Mutating an antibody Fv against a DUF2007 protein

The target was the DUF2007 domain-containing protein from Novispirillum itersonii: MIEILRTNDVVLLSALEVELTVNHIDTVILDGCSSAAFGGIGMVARRLMVPADQEQEARRVYSDFMKVHG

The starting binder was an antibody Fv with heavy and light variable domains: VH: QVQLVQSGPEVKKPGASVKVSCKASGYTFTYDLISWVRQAPGQGLEWLGWILVSDGYTNYAQKFQGRVTMTTDTSTSTASMELRSLRSDDTAVYYCARRSLRRPKDEPPKPGFALDPWGQGTLVTVSS VL: DIQMTQSPVSLSASVGDRVTITCRASQSILKNLNWYQQKPGRAPKLLIYYASNLQTGGPSRFSGRGSETEFSLTISSLQPEDFATYYCQQTLEYPFTFGQGTKLEIK

Computed backbone of the complex, before any changes:
Amino acid sequence: MIEILRTNDVVLLSALEVELTVNHIDTVILDGCSSAAFGGIGMVARRLMVPADQEQEARRVYSDFMKVHG
Amino acid sequence: QVQLVQSGPEVKKPGASVKVSCKASGYTFTYDLISWVRQAPGQGLEWLGWILVSDGYTNYAQKFQGRVTMTTDTSTSTASMELRSLRSDDTAVYYCARRSLRRPKDEPPKPGFALDPWGQGTLVTVSS
Amino acid sequence: DIQMTQSPVSLSASVGDRVTITCRASQSILKNLNWYQQKPGRAPKLLIYYASNLQTGGPSRFSGRGSETEFSLTISSLQPEDFATYYCQQTLEYPFTFGQGTKLEIK
């Protein structure tokens, strides 16, 4: 899994997740405290992750998405 | 066809631990996000957390942080949930449920974290 | 945590009736809402994902609507097999909370 976006903006994160999904890119969203092994800290951003073999297309979709929404 | 088959019912005393297993079949297990959800008798559904099989990442509901451990074994296509320091209010049916990470391209895209299918449930009873 | 409140808690209706169940979120969840049907003694089953999309193989009499904080599940013509408890679930933020359920009984 490769991180595409790390943010506390849940609206942006949800919108990007939908955009990636409709482009047939598989996604998962991790809470910044998703691994207790790292001790979890408040103010931790959420991470949108994709499989490594979809990274190139995912970053292309992300770039186009940010031109409209960013 | 995708199926999740869970381990049998458990009876435990307060303070003990329980481990519920969930065996996947009919697909490639390594591309799953497995959630655990419980339901106390006569009550609603409560999300405990999930594990990403490919990388072992977990997200636990804060209520269960420190008491729950979720693991996977890809060689047996099995997800497991261990709940420690059991109390009587942990008596519930425990479900595993799948969100496929890798969906076939001939299926409609499904945004979000909808869970399908679910295992049949495992009753865990905690009593003196 | 985002609190999900369903209404009504229970209801009785006749075969052929149009039934609507509502679900309210304590803050905006956009369209990140799923509906599940649970029959007695069985695991929940996905009906509606992302507020309004019927799960593959689901009966066309079920439909979902809504966004932000207000959502509904409608059964256009109630059938005997629709006896169940229905749950909404938000998936915008962890923990992924469920509504308390709506028990649908047939008169």

The site spanned a helical face carrying V10, V11, S14, E17, V18, T21 and V22, a loop with H24, D26 and T27, and a strand running from V28 to D31. M1, R46, P51 and D53 also contributed, making a surface of hydrophobic patches interspersed with charges. At the start, heavy CDR-H3 reached across the helix, loop and strand, while CDR-H2 covered M1, V28 and L30. The light chain met the helix, I29, D31 and R46.

Binder residues are always labelled heavy or light here, and unlabelled residues belong to the target. Numbering is sequential along each chain and follows no antibody scheme. All the structures and binding effects below were predicted by computation, and none was measured.

1. Heavy F113H, in CDR-H3, was predicted to strengthen binding and became the running best. The phenylalanine had rested against V28 and I29, whereas the histidine lay against E17 and hydrogen-bonded to it. Heavy G112 lost its backbone bond to E17, and heavy R99 gained a bond to T27. A polar ring probably suited a position so close to a carboxylate.

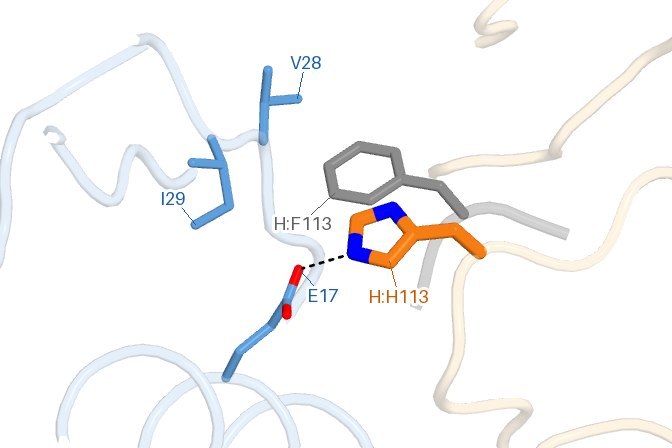
Heavy F113H with target E17, V28 and I29, showing the old side chain in gray, the new one in orange and target residues in blue. Here and below, any dashes link polar atoms that lie close in one sampled model; the description keeps to bonds found in a majority of the models.

2. With heavy W50Y, in CDR-H2, predicted binding was weaker than for the running best. Tryptophan had spanned V28 and L30, but tyrosine reached only L30, and the bond from heavy H113 to E17 disappeared. The larger ring seemed a better cover for this hydrophobic stretch of strand, and it was retained.

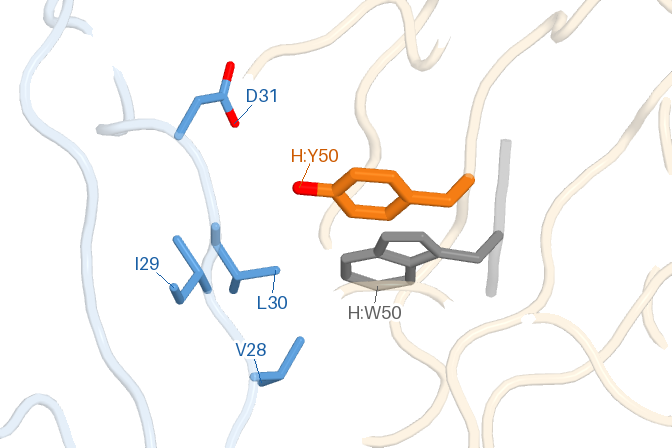
Heavy W50Y beside target V28, I29, L30 and D31.

3. Heavy N59H, also in CDR-H2, was computed to be unfavorable and was dropped. Asparagine had hydrogen-bonded to D31 and S34 while sitting against C33 and S34. Histidine merely grazed D31. Although both side chains are polar, the ring probably could not place its bonding atoms where the compact amide had.

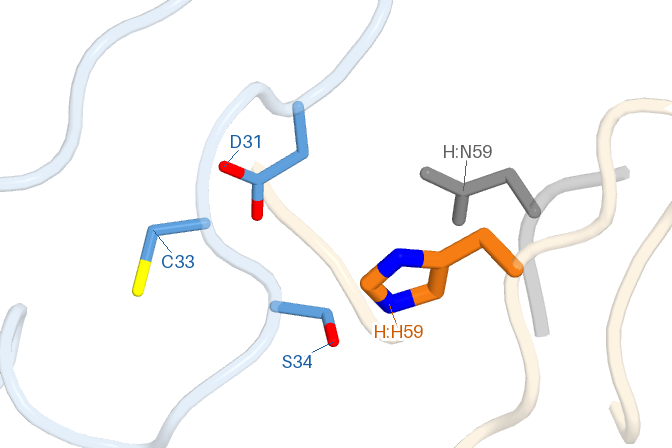
Heavy N59H beside target D31, C33 and S34.

4. Light Y50N, in CDR-L2, was predicted to destabilize the complex severely. Tyrosine had leaned on V18 of the helix, while the shorter asparagine made no lasting contact. Heavy H113 also let go of E17. The likely cost was the loss of a broad aromatic surface over the valine, and the running best kept its tyrosine.

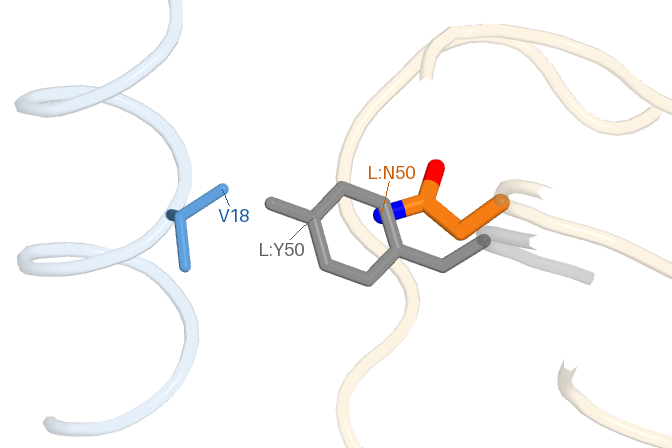
Light Y50N beside target V18.

5. Heavy K110A, in CDR-H3, was predicted to weaken binding and was not kept. Lysine and alanine each only brushed T21, so the local contacts did not explain the result. Farther away, heavy R102 came off P51. Removing a positive charge near an acidic site may have contributed.

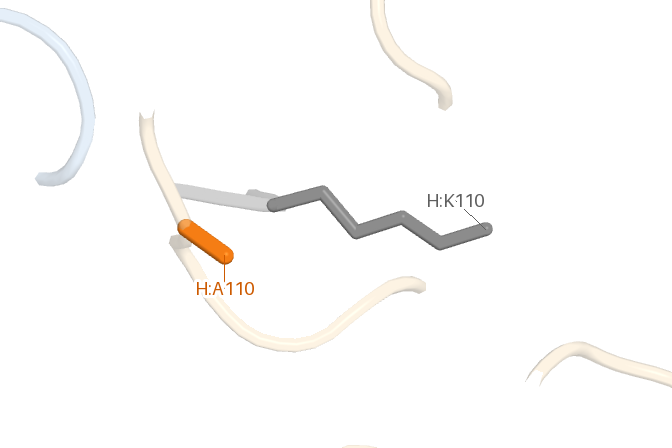
Heavy K110A, with no target residue near enough to draw.

6. Heavy W50F, heavy L101D and light Y94S were together computed to be unfavorable, leaving the running best unchanged. Heavy F50 held L30 but lost V28, and heavy D101 gave up the leucine's contacts with D26 and V28. In CDR-L3, light S94 bonded to D31 instead of the I29 backbone. The binder shifted, and heavy R102 lost its salt bridge to D26. An aspartate near D26 may have been repelled, though no single mutation could be blamed.

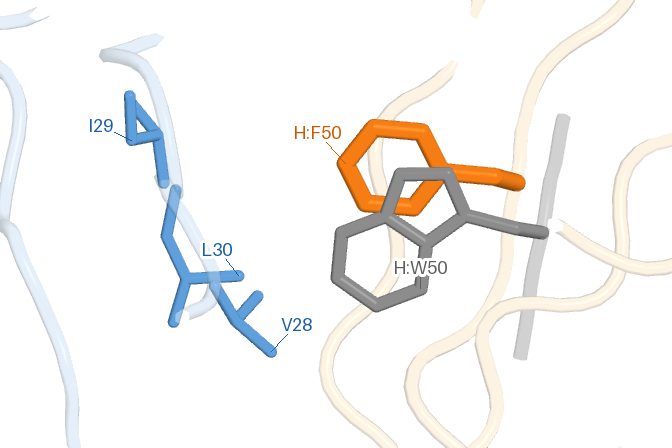
Heavy W50F beside target V28, I29 and L30.

7. Predicted binding was weaker with heavy P104R, K105P and H113F, all in CDR-H3, and the set was discarded. Neither heavy R104 nor heavy P105 kept any steady contact with H24. The restored phenylalanine touched I29 in place of the histidine's bond to E17, although heavy R99 and heavy G112 picked up that glutamate. The outcome agreed with round 1, but moving a proline could also have disturbed the loop.

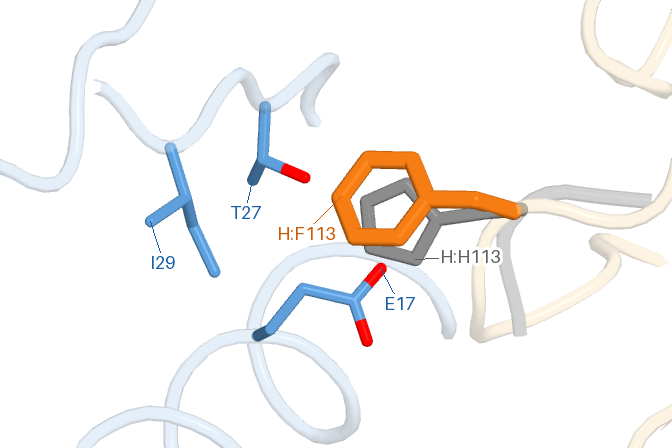
Heavy H113F beside target E17, T27 and I29.

8. Heavy L101R, heavy K110V and light Y94F were predicted to destabilize the complex and were set aside. The binder settled into a different position, with heavy R101 forming a salt bridge to D26 as heavy R102 lost its own. One arginine had apparently just displaced the other. Heavy V110 remained marginal at T21, and light F94, lacking the hydroxyl, stayed against D31 without bonding to the I29 backbone.

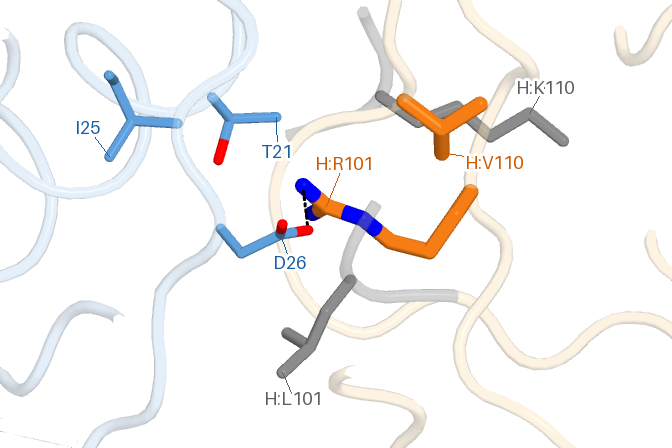
Heavy L101R and K110V near target T21, I25 and D26, with the old binder overlaid on the new pose.

9. Heavy L33V, heavy D55E and light E93Q were predicted to stabilize the complex, and all three entered the running best. Heavy E55 lay against M1 and bonded to its backbone, where aspartate in the previous running best had barely reached. Heavy V33, in CDR-H1, only skimmed V28, as the leucine had. Light Q93 gave up a salt bridge to R46, and heavy R102 gained a backbone bond to D26. Glutamate's extra reach was a plausible benefit, but it was not tested alone.

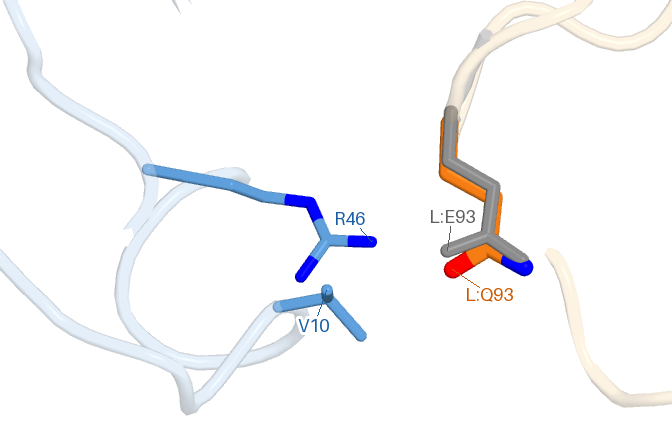
Light E93Q beside target V10 and R46.

10. With heavy L101I, heavy R102Q and light Y94F, predicted binding was much weaker, and the running best stood. Isoleucine kept the leucine's contact with D26. Heavy Q102, however, lost the arginine's salt bridges to D26 and D53 along with its backbone bond to D26, and light F94 again lost the I29 bond. Removing the charge that faced both aspartates probably accounted for part of the drop.

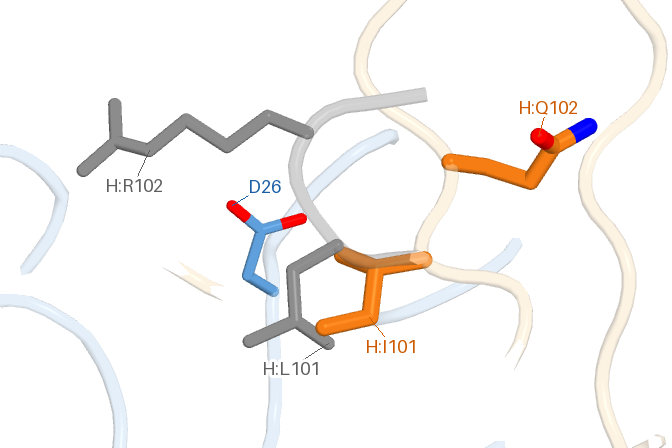
Heavy R102Q and L101I near target D26, with the old binder overlaid on the new pose.

11. Heavy L101R, light L30I and light Y94H were computed to be unfavorable and were not carried forward. This time heavy R101 found no steady partner, and neighboring heavy R102 lost its bridge to D53. Light I30, in CDR-L1, covered V11 as leucine had. Light H94 bonded to D31 but left I29, suggesting that a hydrogen bond elsewhere might not replace the tyrosine's link to the strand backbone.

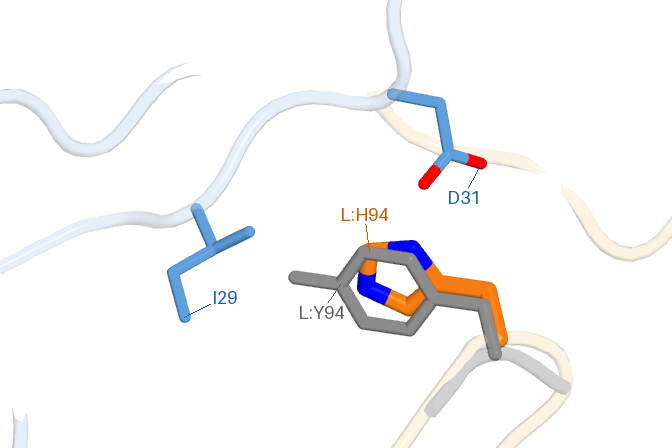
Light Y94H beside target I29 and D31.

12. Heavy V33I, heavy H113F and light Q93E were predicted to weaken binding, so none was kept. Heavy I33 made firmer contact with V28, and light E93 recovered the salt bridge to R46. Heavy F113, though, lost the histidine's hold on E17 and found no lasting replacement. That loss may have outweighed the gains, which would fit round 1.

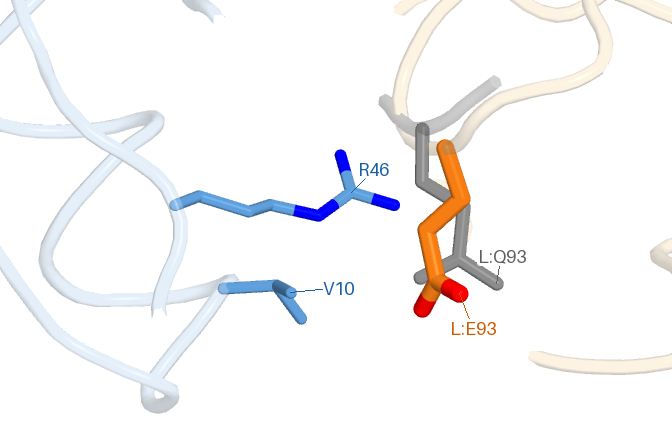
Light Q93E beside target V10 and R46.

13. Heavy P104K was predicted to destabilize the complex, and the proline stayed. Both residues made only glancing contact with H24, but heavy R102 lost its salt bridge to D26 in the mutant. Because proline restricts the backbone, it may have helped hold CDR-H3 in a shape that presented the arginine to the target.

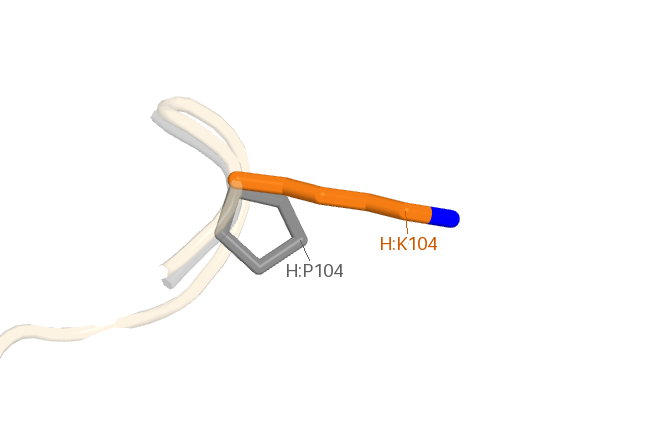
Heavy P104K, with no target residue near enough to draw.

14. Heavy S100K, heavy A114P and light N53S were computed to be favorable and joined the running best. None of these positions touched the target steadily before or after, and the contact gained was elsewhere, between heavy P109 and H24. The contacts therefore explained little. Proline might have stiffened CDR-H3, or lysine might have complemented the acidic site from a distance, but their effects were not separated from that of the CDR-L2 serine.

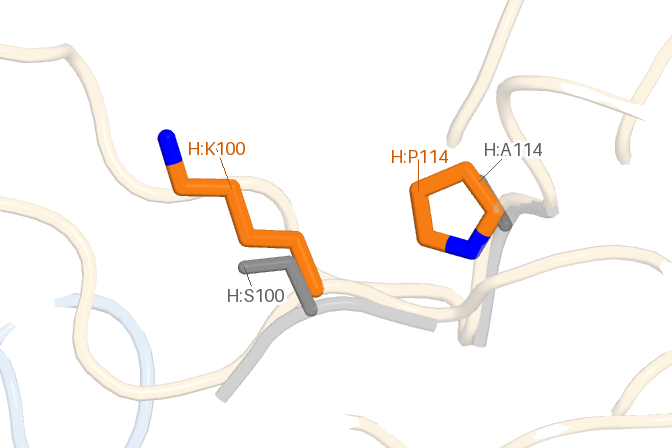
Heavy S100K and A114P, with no target residue near enough to draw.

15. Light N32S, L92R and Y94I were predicted to weaken binding sharply and were discarded. Light S32 lost the asparagine's hydrogen bond to S14. Light R92 took over that partner but abandoned the leucine's hydrophobic contact with V10, while light I94 lost I29 and only brushed C33. Recovering a bond to S14 apparently could not offset the losses on both helix and strand.

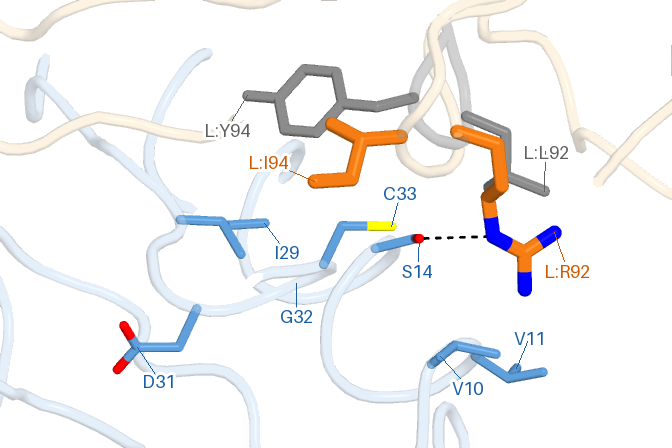
Light L92R and Y94I with target V10, V11, S14, I29 and D31 through C33.

16. Light N32F, in CDR-L1, left predicted binding about the same. Phenylalanine exchanged the hydrogen bond to S14 for close contact with S14 and V18, and light Q93 gained a bond to R46. This part of the helix seemed to accept a small polar partner or an aromatic cover about equally. The running best kept asparagine.

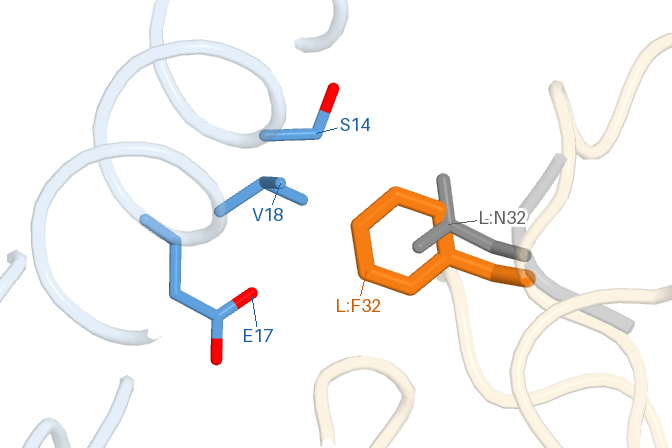
Light N32F beside target S14, E17 and V18.

17. Predicted binding was weaker with heavy L101F, light N32D and light Y94W, and the set was dropped. Heavy F101 spread over M1, D26, T27, V28 and P51, light D32 preserved the S14 bond, and light W94 lay against I29, D31 and R46. Yet the hydrogen bond to the I29 backbone was gone, as was that from heavy E55 to M1, and heavy L52 and heavy Y57 came off M1. The larger rings may have gained surface by displacing more useful interactions.

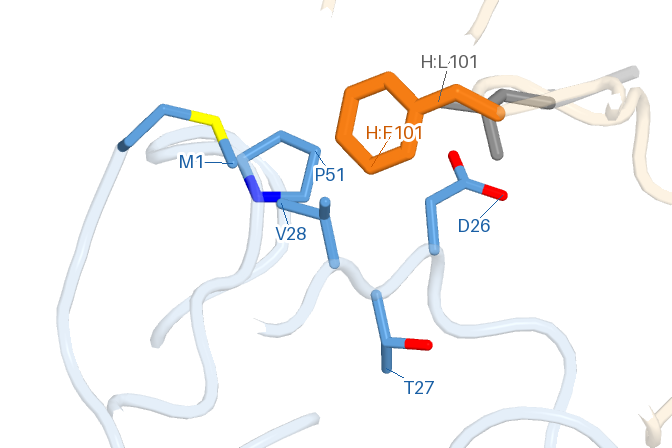
Heavy L101F among target M1, D26, T27, V28 and P51.

18. Heavy Y57V, K105N and P111Y were computed to be unfavorable, and the running best was unchanged. Heavy V57 touched A36 instead of covering M1 and L30. Heavy N105 settled against H24 as heavy P109 left it, and heavy Y111 added V22 to the proline's contacts with V18 and T21. Losing the CDR-H2 aromatic ring may have cost more than the added helix contact returned.

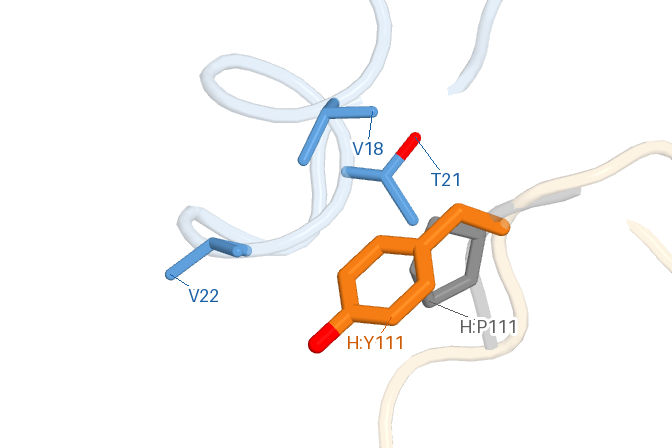
Heavy P111Y beside target V18, T21 and V22.

The best design overall came from round 14, and its predicted binding was much stronger than that of the start, with a confidently modelled interface. It carried heavy L33V, D55E, S100K, F113H and A114P, together with light N53S and E93Q.

Its sequence was: VH: QVQLVQSGPEVKKPGASVKVSCKASGYTFTYDVISWVRQAPGQGLEWLGWILVSEGYTNYAQKFQGRVTMTTDTSTSTASMELRSLRSDDTAVYYCARRKLRRPKDEPPKPGHPLDPWGQGTLVTVSS VL: DIQMTQSPVSLSASVGDRVTITCRASQSILKNLNWYQQKPGRAPKLLIYYASSLQTGGPSRFSGRGSETEFSLTISSLQPEDFATYYCQQTLQYPFTFGQGTKLEIK

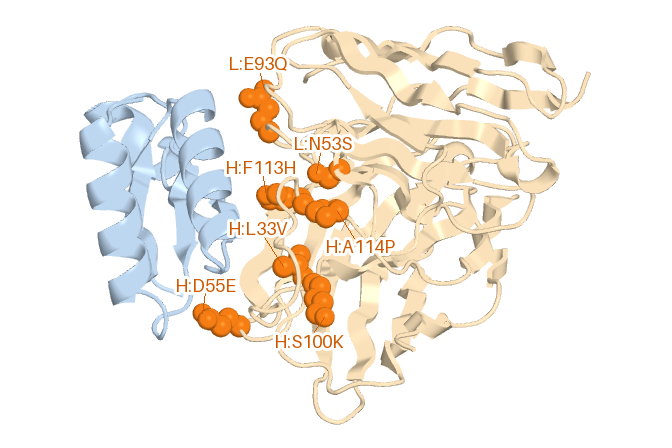
The whole final complex, with the target in pale blue, the binder in pale orange and side chains that differ from the start as orange spheres.

For this target, the predictions favored polar partners for the acidic residues and exposed backbone. The clearest case was histidine at heavy 113 facing E17, the only improvement isolated by a single mutation. Evidence from combined mutations also supported arginine at heavy 102 against D26 and D53, glutamate at heavy 55 reaching M1, and tyrosine at light 94 bonding to the I29 backbone. Every replacement of that tyrosine lost the bond and belonged to a set with weaker predicted binding.

Over the hydrophobic patches, the predictions favored broad aromatic side chains: light Y50 on V18, heavy W50 across V28 and L30 and, less certainly, heavy Y57 over M1 and L30. Leucines at light 30 and 92 and prolines at heavy 109 and 111 covered more of the helix. Asparagine was preferred to histidine at heavy 59, while light 32 accepted either asparagine or phenylalanine.

The predictions argued against shrinking those aromatic residues, and against assuming that heavy P104 or heavy K110 was expendable because it scarcely touched the target. Sets that placed a charge or a bulky ring at heavy 101 also fared poorly. A new salt bridge or a wider contact generally brought no predicted gain when the existing hydrogen bonds to E17, I29 or M1 were lost along the way.